A phenylalanine looks out from a helix of the target, a PPC domain-containing protein from Synergistota. Around it, polar helix residues and neighbouring strands and loops form the site facing a 93-residue minibinder.

Target sequence: MKYAATDEMIVLRLTHGEDIHNSISFVCKERDVDSAVVVSAAGMVTNVTFGWFNGKEYEKATYNNVMELLALNGNVSYKHEGIYPHLHAVFSRPDHTCLGGHILQALVHHNVEICIIPLKTIYLNREFDEWFEALAPETRL

Starting binder: GSASLTFTVVDEDGDEEDITVSSNDDDFEDLFDDDDFDDMDELLEYLAELQDDEDIIFSAFDIRHDGRTYLGFSAFNPDTDDYRSFFLLIGED

Predicted complex (target, then binder):
């Protein structure tokens, strides 16, 4: 990977065999960022694992085909004991049909480019709210 | 003590490659100290527990950044929706 970071923006380029969640976590830890917004990405992926919460457990599906990454949205928050990337994405297959959802893993195929906004005056916490560990934004003092 | 653990990663050619980490290797370093492990033996024992846990999706990855090579780990617990990451420096140019 290669990246540049300021207080306002992180621009990250991932290379073959790196993972989207793991690499975002690496950059956040190296830059001491505990709260961020993932605003855009483009590139190619393989081995994408989707999760769908059925009310009791996550149902998982893995697609090992090479796909185009069309959209990546989410945030980085602090959950329990660490940095938690919460990511949804849209991909296209070679025939240009699209699929997407909550992703648990995605491997970079050749190249992925990601833009991240670190939050310096807002802290993103997680708190249980009857249903799940919900995002709990706070202003930093 | 001496501990050794092998992880499978995807290399630059898309092939699976095995990387062995030993607690006796002076080139290896636990990064970011988010968990207070006393030594590399403790860290490797913990990673081995995660790798063997049926309830954990555990994966390892190569990271190359700024002339350094890292081994990155992800541990996802789908039952609790918890994510943990760990990083080892394993090489420098």
């Amino acid at each position: 990977m290669k990246y540049a970071a300021t207080d306002e923006m992180i621009v990250l380029r991932l290379t073959h065999g790196e993972d989207i969640h793991n690499s975002i976590s690496f950059v956040c830890k190296e830059r001491d960022v505990d709260s961020a917004v993932v605003v855009s990405a483009a590139g190619m992926v393989t081995n994408v694992t989707f999760g769908w919460f059925n009310g009791k457990e996550y149902e998982k599906a893995t697609y090992n085909n090479v796909m185009e990454l069309l959209a990546l949205n989410g945030n980085v928050s602090y959950k329990h004991e660490g940095i938690y990337p919460h990511l949804h994405a849209v991909f296209s297959r070679p025939d240009h049909t699209c699929l997407g959802g909550h992703i648990l893993q995605a491997l970079v195929h050749h190249n992925v480019e990601i833009c991240i906004i670190p939050l310096k005056t807002i802290y993103l916490n997680r708190e249980f709210d009857e249903w799940f560990e919900a995002l709990a934004p706070e202003t930093r003092l | 003590g001496s501990a050794s653990l092998t992880f499978t990663v995807v290399d630059e050619d898309g092939d699976e490659e095995d990387i062995t980490v030993s607690s006796n290797d002076d080139d290896f370093e636990d990064l970011f100290d988010d968990d207070d492990f006393d030594d590399m033996d403790e860290l490797l024992e913990y990673l081995a527990e995660l790798q063997d846990d049926e309830d954990i999706i555990f994966s390892a990855f190569d990271i190359r950044h700024d002339g350094r090579t890292y081994l990155g780990f992800s541990a996802f617990n789908p039952d609790t929706d918890d994510y943990r990451s760990f990083f080892l420096l394993i090489g420098e140019d």

All structures and effects on binding here are computed, not measured, and reflect how a structure prediction model judges the interface. Mutations are made in the working design, the best binder so far, which is initially the starting sequence.

## Design 1

Problem: What does F73N/D82T do to binding?

Solution: It is predicted to weaken binding sharply. Binder position 73 loses its backbone hydrogen bond to target Asn22, and position 82 its hydrogen bond to target His80. The pose shifts, costing the binder's Phe32 and Phe61 some packing. Neither mutation can be blamed alone.

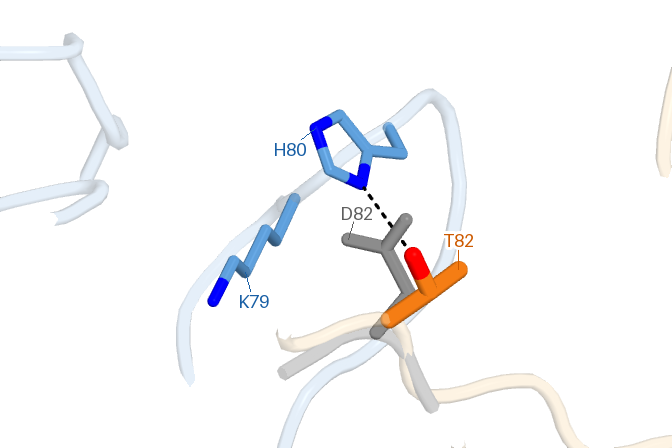
D82T is shown near target Lys79 and His80, with the old side chain gray, the new one orange and target residues blue. Dashes in these pictures mark polar contacts in a single prediction; some don't hold up in repeat predictions, and the text doesn't count them.

## Design 2

Problem: How does S59T/Y83E fare?

Solution: Much weaker binding is predicted. The binder's Tyr83 rests against target His21, Tyr84 and Pro85, whereas glutamate only grazes that patch, suggesting that these rings prefer an aromatic partner. Binder position 59 makes little contact either way.

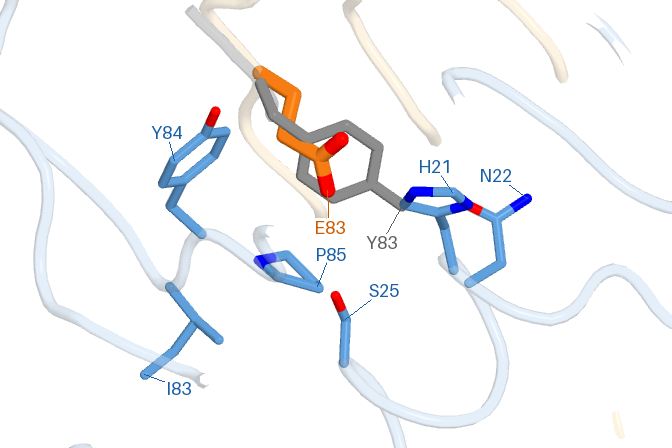
Y83E is shown with target His21, Ile83, Tyr84 and Pro85.

## Design 3

Problem: What follows from D13N/F61Y/H65N?

Solution: Predicted binding is about the same, so the working design stays. The binder's Tyr61 keeps the ring packing against target Asp19, Asn22 and Leu107 and adds a hydrogen bond to Gln105. Binder Asn65 retains target Met1 but gives up Tyr3, Phe26 and Glu30, so gains and losses may cancel. Binder position 13 makes no lasting contact.

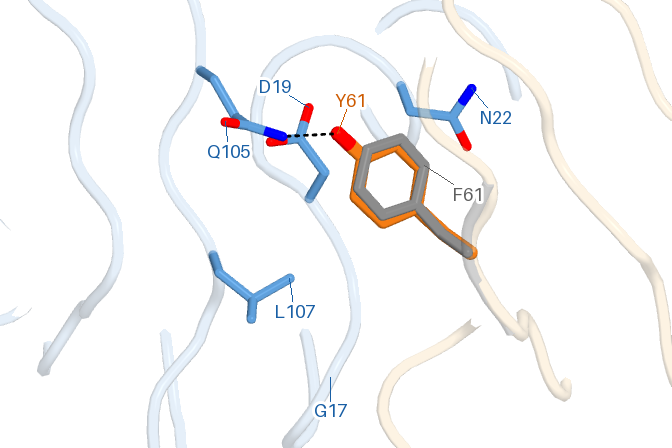
F61Y is shown with target Asp19, Asn22, Gln105 and Leu107.

## Design 4

Problem: How does binding respond to F32Y/L50Y?

Solution: The pair is predicted to weaken binding. In a binder loop, Phe32 lies against Phe26, Lys29 and Glu30 of the target helix. Tyrosine loses these contacts, perhaps because its hydroxyl fits poorly. Position 50, in the binder's helix, engages the target in neither form, though it could affect the fold.

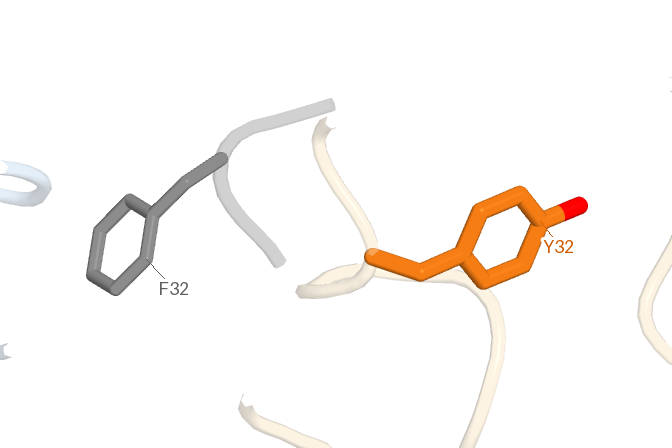
F32Y is shown with the old binder laid onto the new pose and no target residue near enough to draw.

## Design 5

Problem: What is the effect of E12Y/I63F/F87Y?

Solution: Little change in binding is predicted, and the mutations are dropped. Binder Tyr87 still covers target Asn22, Phe26 and Lys29 while hydrogen-bonding to that helix. Binder Phe63 adds target Glu18, and binder Tyr12 reaches target His110. Losses elsewhere, including binder Ser74's hydrogen bond to target Asn22, may offset these additions.

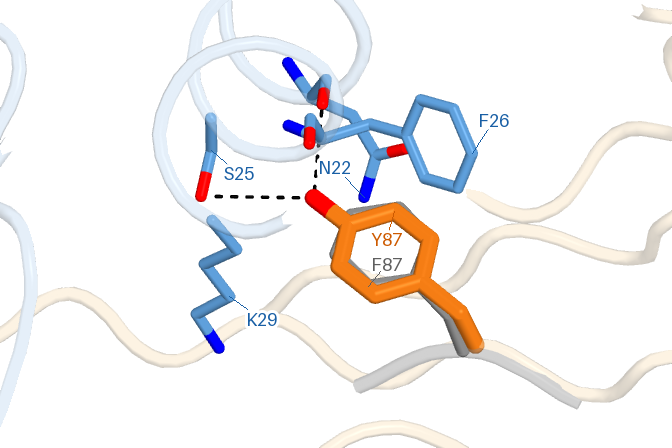
F87Y is shown with target Asn22, Ser25, Phe26 and Lys29.

## Design 6

Problem: What happens with D34G/Y70F/F87S?

Solution: Binding is predicted to weaken greatly. The binder's Phe87 spans target Asn22, Ser25, Phe26 and Lys29, but the small serine reaches only Phe26. That lost coverage is the likeliest cause, since binder position 70 still meets target Phe26 and position 34 has no stable contact.

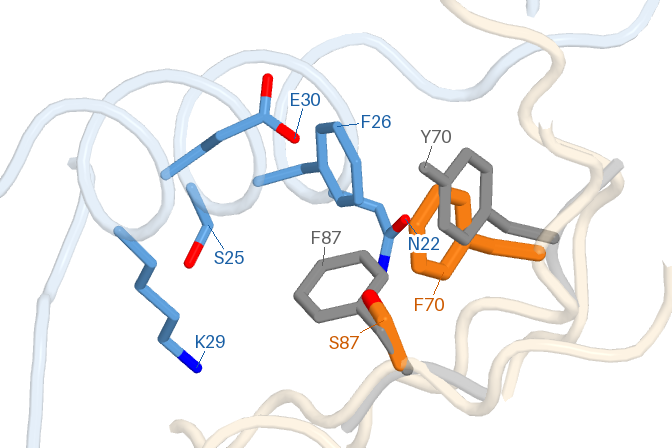
F87S and Y70F are shown with target Asn22, Ser25, Phe26, Lys29 and Glu30.

## Design 7

Problem: How does F32L/Y83S compare with the working design?

Solution: It is predicted to weaken binding. Binder Leu32 keeps target Phe26 but misses Lys29 and Glu30. Binder Ser83 merely brushes target Ile83 and Tyr84, and nearby binder Ser85 loses hydrogen bonds to the target helix. Removing either ring may contribute.

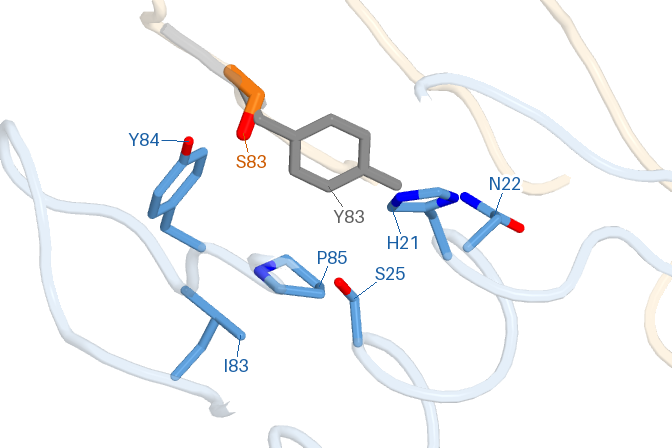
Y83S is shown with target His21, Ile83, Tyr84 and Pro85.

## Design 8

Problem: What does D81S/R84K do?

Solution: It leaves predicted binding essentially unchanged and is not kept. Binder Ser81 retains the backbone hydrogen bond to target Lys79 but loses the salt bridge to it, along with contacts to target Tyr58 and Tyr84. The aspartate side chain therefore seems dispensable. Binder position 84 has no steady partner either way.

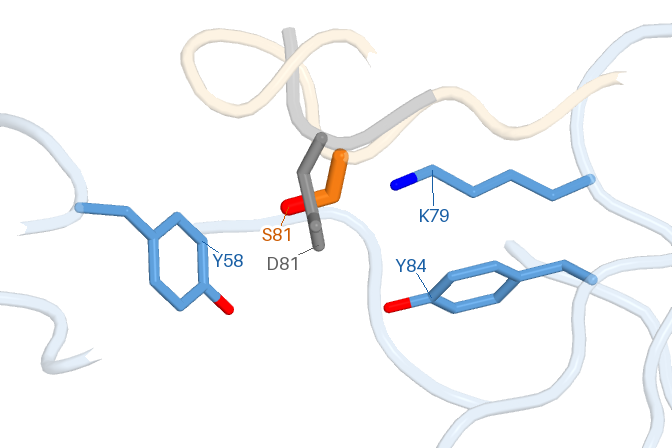
D81S is shown with target Tyr58, Lys79 and Tyr84.

## Design 9

Problem: What results from F61T/S74N/D82H?

Solution: The prediction is far weaker binding. Binder Thr61 hydrogen-bonds to target Asn22 but no longer reaches Leu107. Binder Asn74 touches target Asn22 without serine's hydrogen bond, and binder His82 loses the bond to target His80. Lost hydrophobic packing and lost polar contacts could both matter.

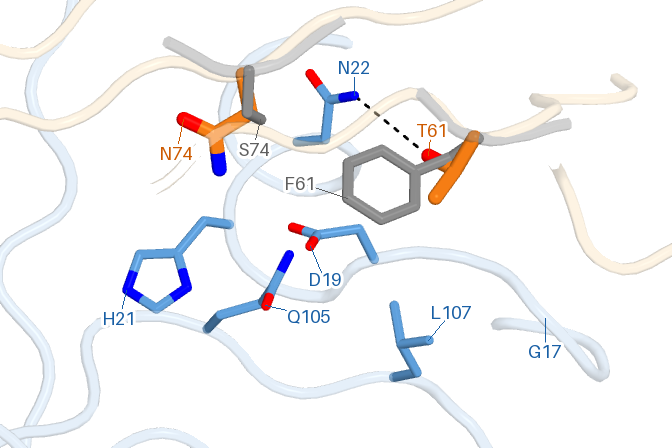
F61T and S74N are shown with target Asp19, His21, Asn22 and Leu107.

## Design 10

Problem: How does S23A/P78L fare?

Solution: It is predicted to strengthen binding and becomes the working design. In a binder loop, Pro78 hardly reaches target Tyr58, whereas leucine packs against it, plausibly burying more nonpolar surface. Binder Phe76 also gains contact with target His21. Binder position 23 makes no steady contact, so P78L is the likelier contributor, though it is not tested alone.

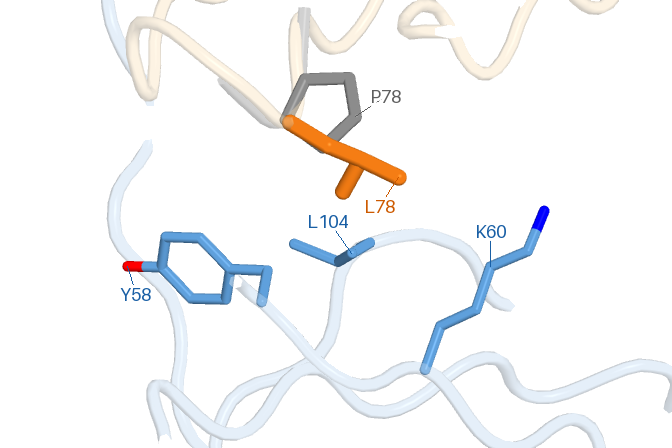
P78L is shown with target Tyr58, Lys60 and Leu104.

## Design 11

Problem: What is the effect of F61N/I63N/Y70W?

Solution: Weaker binding is predicted. Binder Asn61 trades packing on target Asn22 and Leu107 for a hydrogen bond to the Gly17 backbone. Binder Asn63 adds a bond to target Ser23, and binder Trp70 stays on target Phe26. The new polar bonds apparently cannot replace hydrophobic bulk.

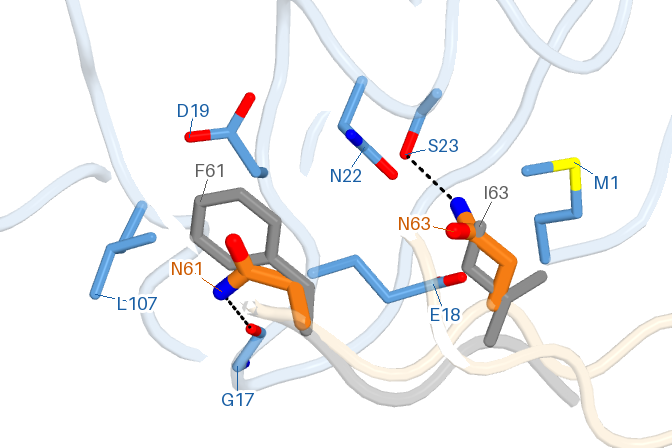
F61N and I63N are shown with target Met1, Gly17, Asp19, Asn22, Ser23 and Leu107.

## Design 12

Problem: How does binding respond to D35H/D81P/F87N?

Solution: It is predicted to weaken severely. Binder Asn87 hydrogen-bonds to target Asn22 and touches Phe26, but abandons Ser25 and Lys29. Binder Pro81 keeps the backbone bond to target Lys79 while losing aspartate's polar contacts, and position 35 stays unengaged. Because serine is tolerated at 81, suspicion falls on F87N, although proline may also strain the strand.

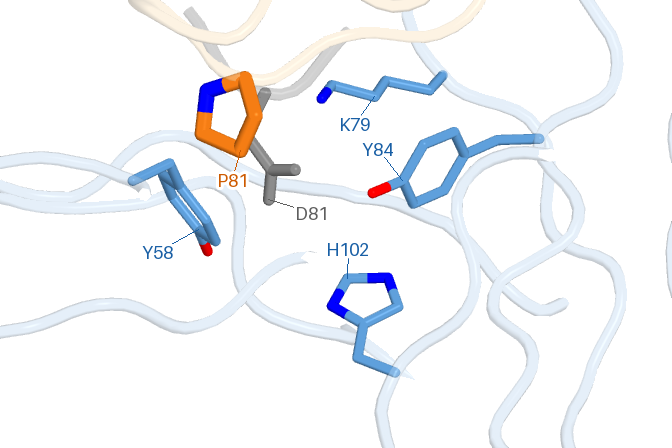
D81P is shown with target Tyr58, Lys79, Tyr84 and His102.

## Design 13

Problem: What happens with I57L/D62F/F73V?

Solution: Stronger binding is predicted, and all three mutations join the working design. Binder Leu57 keeps target Leu104 and releases Lys60, which binder Leu78 now contacts. Binder Val73 preserves the backbone bond to target Asn22, binder Phe62 only skims target Gly17 and Glu18, and binder Glu12 settles against target His16. These small shifts do not clearly explain the gain.

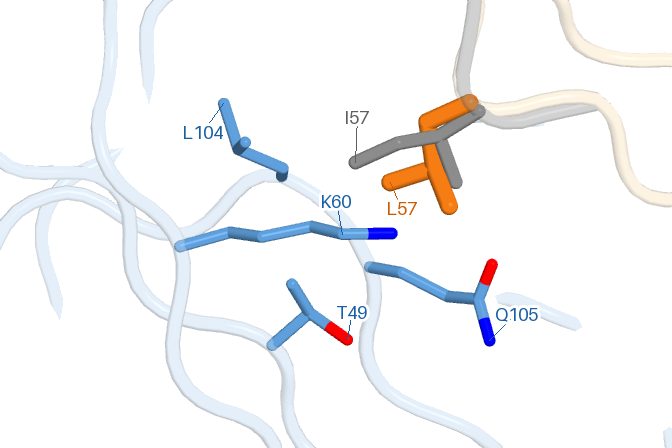
I57L is shown with target Thr49, Lys60, Leu104 and Gln105.

## Design 14

Problem: What follows from F76L/D81E?

Solution: Predicted binding holds roughly level, so the working design stands. Binder Leu76 keeps target Leu104 but loses His21. Binder Glu81 gives up the salt bridge to target Lys79, retains the backbone bond, and hydrogen-bonds to target Tyr58, Tyr84 and His102. Both positions seem to allow some variation.

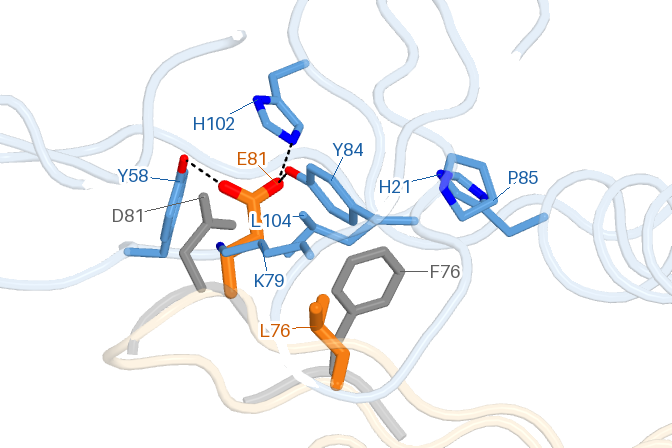
D81E and F76L are shown with target His21, Tyr58, Lys79, Tyr84, His102 and Leu104.

## Design 15

Problem: What does D36Y/F61R/F76I do?

Solution: This set is predicted to weaken binding greatly. The binder's Phe61 covers target Asp19, Asn22, Gln105 and Leu107, while arginine keeps only Leu107, suggesting that a flexible, charged chain replaces the ring poorly. Binder Ile76 scarcely reaches target Leu104. A new contact between binder Tyr36 and target Glu81 does not compensate.

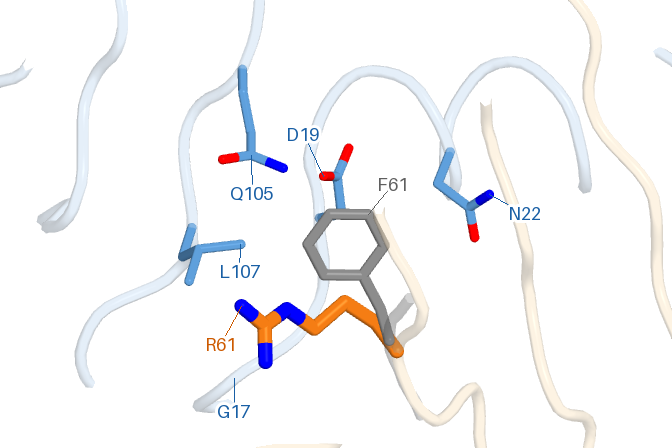
F61R is shown with target Asp19, Asn22, Gln105 and Leu107.

## Design 16

Problem: How does L57I/V73F/L78D compare with the working design?

Solution: Binding is predicted to weaken. Binder Asp78 forms a salt bridge with target Lys60 but loses both packing and a backbone hydrogen bond with Tyr58, probably a poor exchange. Binder positions 57 and 73 revert to their starting residues, with 57 moving from target Leu104 to Lys60, and may share the blame.

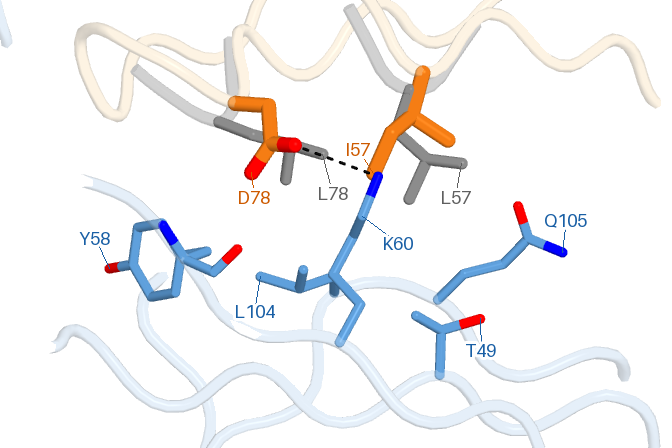
L78D and L57I are shown with target Tyr58, Lys60 and Leu104.

## What the target wants

Design 13 is the best overall, carrying S23A/I57L/D62F/F73V/P78L, and is predicted to bind more strongly than the start through a confidently modelled interface.

Final binder: GSASLTFTVVDEDGDEEDITVSANDDDFEDLFDDDDFDDMDELLEYLAELQDDEDILFSAFFIRHDGRTYLGVSAFNLDTDDYRSFFLLIGED

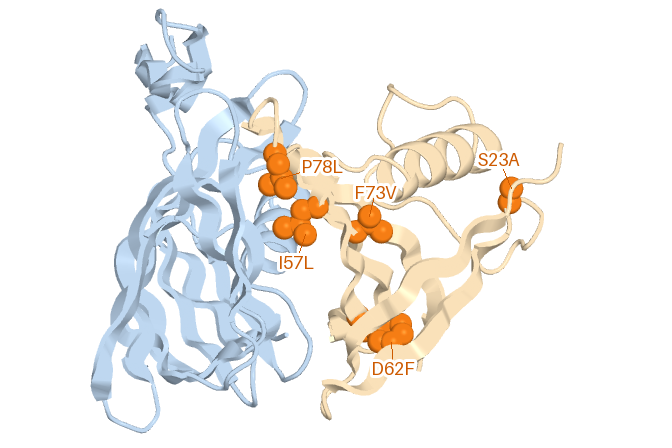
The whole final complex is shown with the target pale blue, the binder pale orange and side chains that differ from the start as orange spheres.

The predictions favor aromatic rings around the target helix running from His21 to Glu30, though each lesson is inferred from combined mutations. Binder positions 61 and 87 suit phenylalanine or tyrosine, position 83 does best with tyrosine, and position 32 with phenylalanine. Toward target Tyr58, Lys60 and Leu104, the favored binder residues are hydrophobic: leucine at 57 and 78, and phenylalanine or leucine at 76.

The favored designs also keep backbone hydrogen bonds from binder position 73 to target Asn22 and from binder position 81 to target Lys79, along with binder Asp82 beside target His80. The side chain at binder position 81 can be aspartate, glutamate or serine. The predictions argue against replacing the binder's rings at 61, 83 or 87 with small polar or charged residues, and against giving up broad packing for a new hydrogen bond or salt bridge.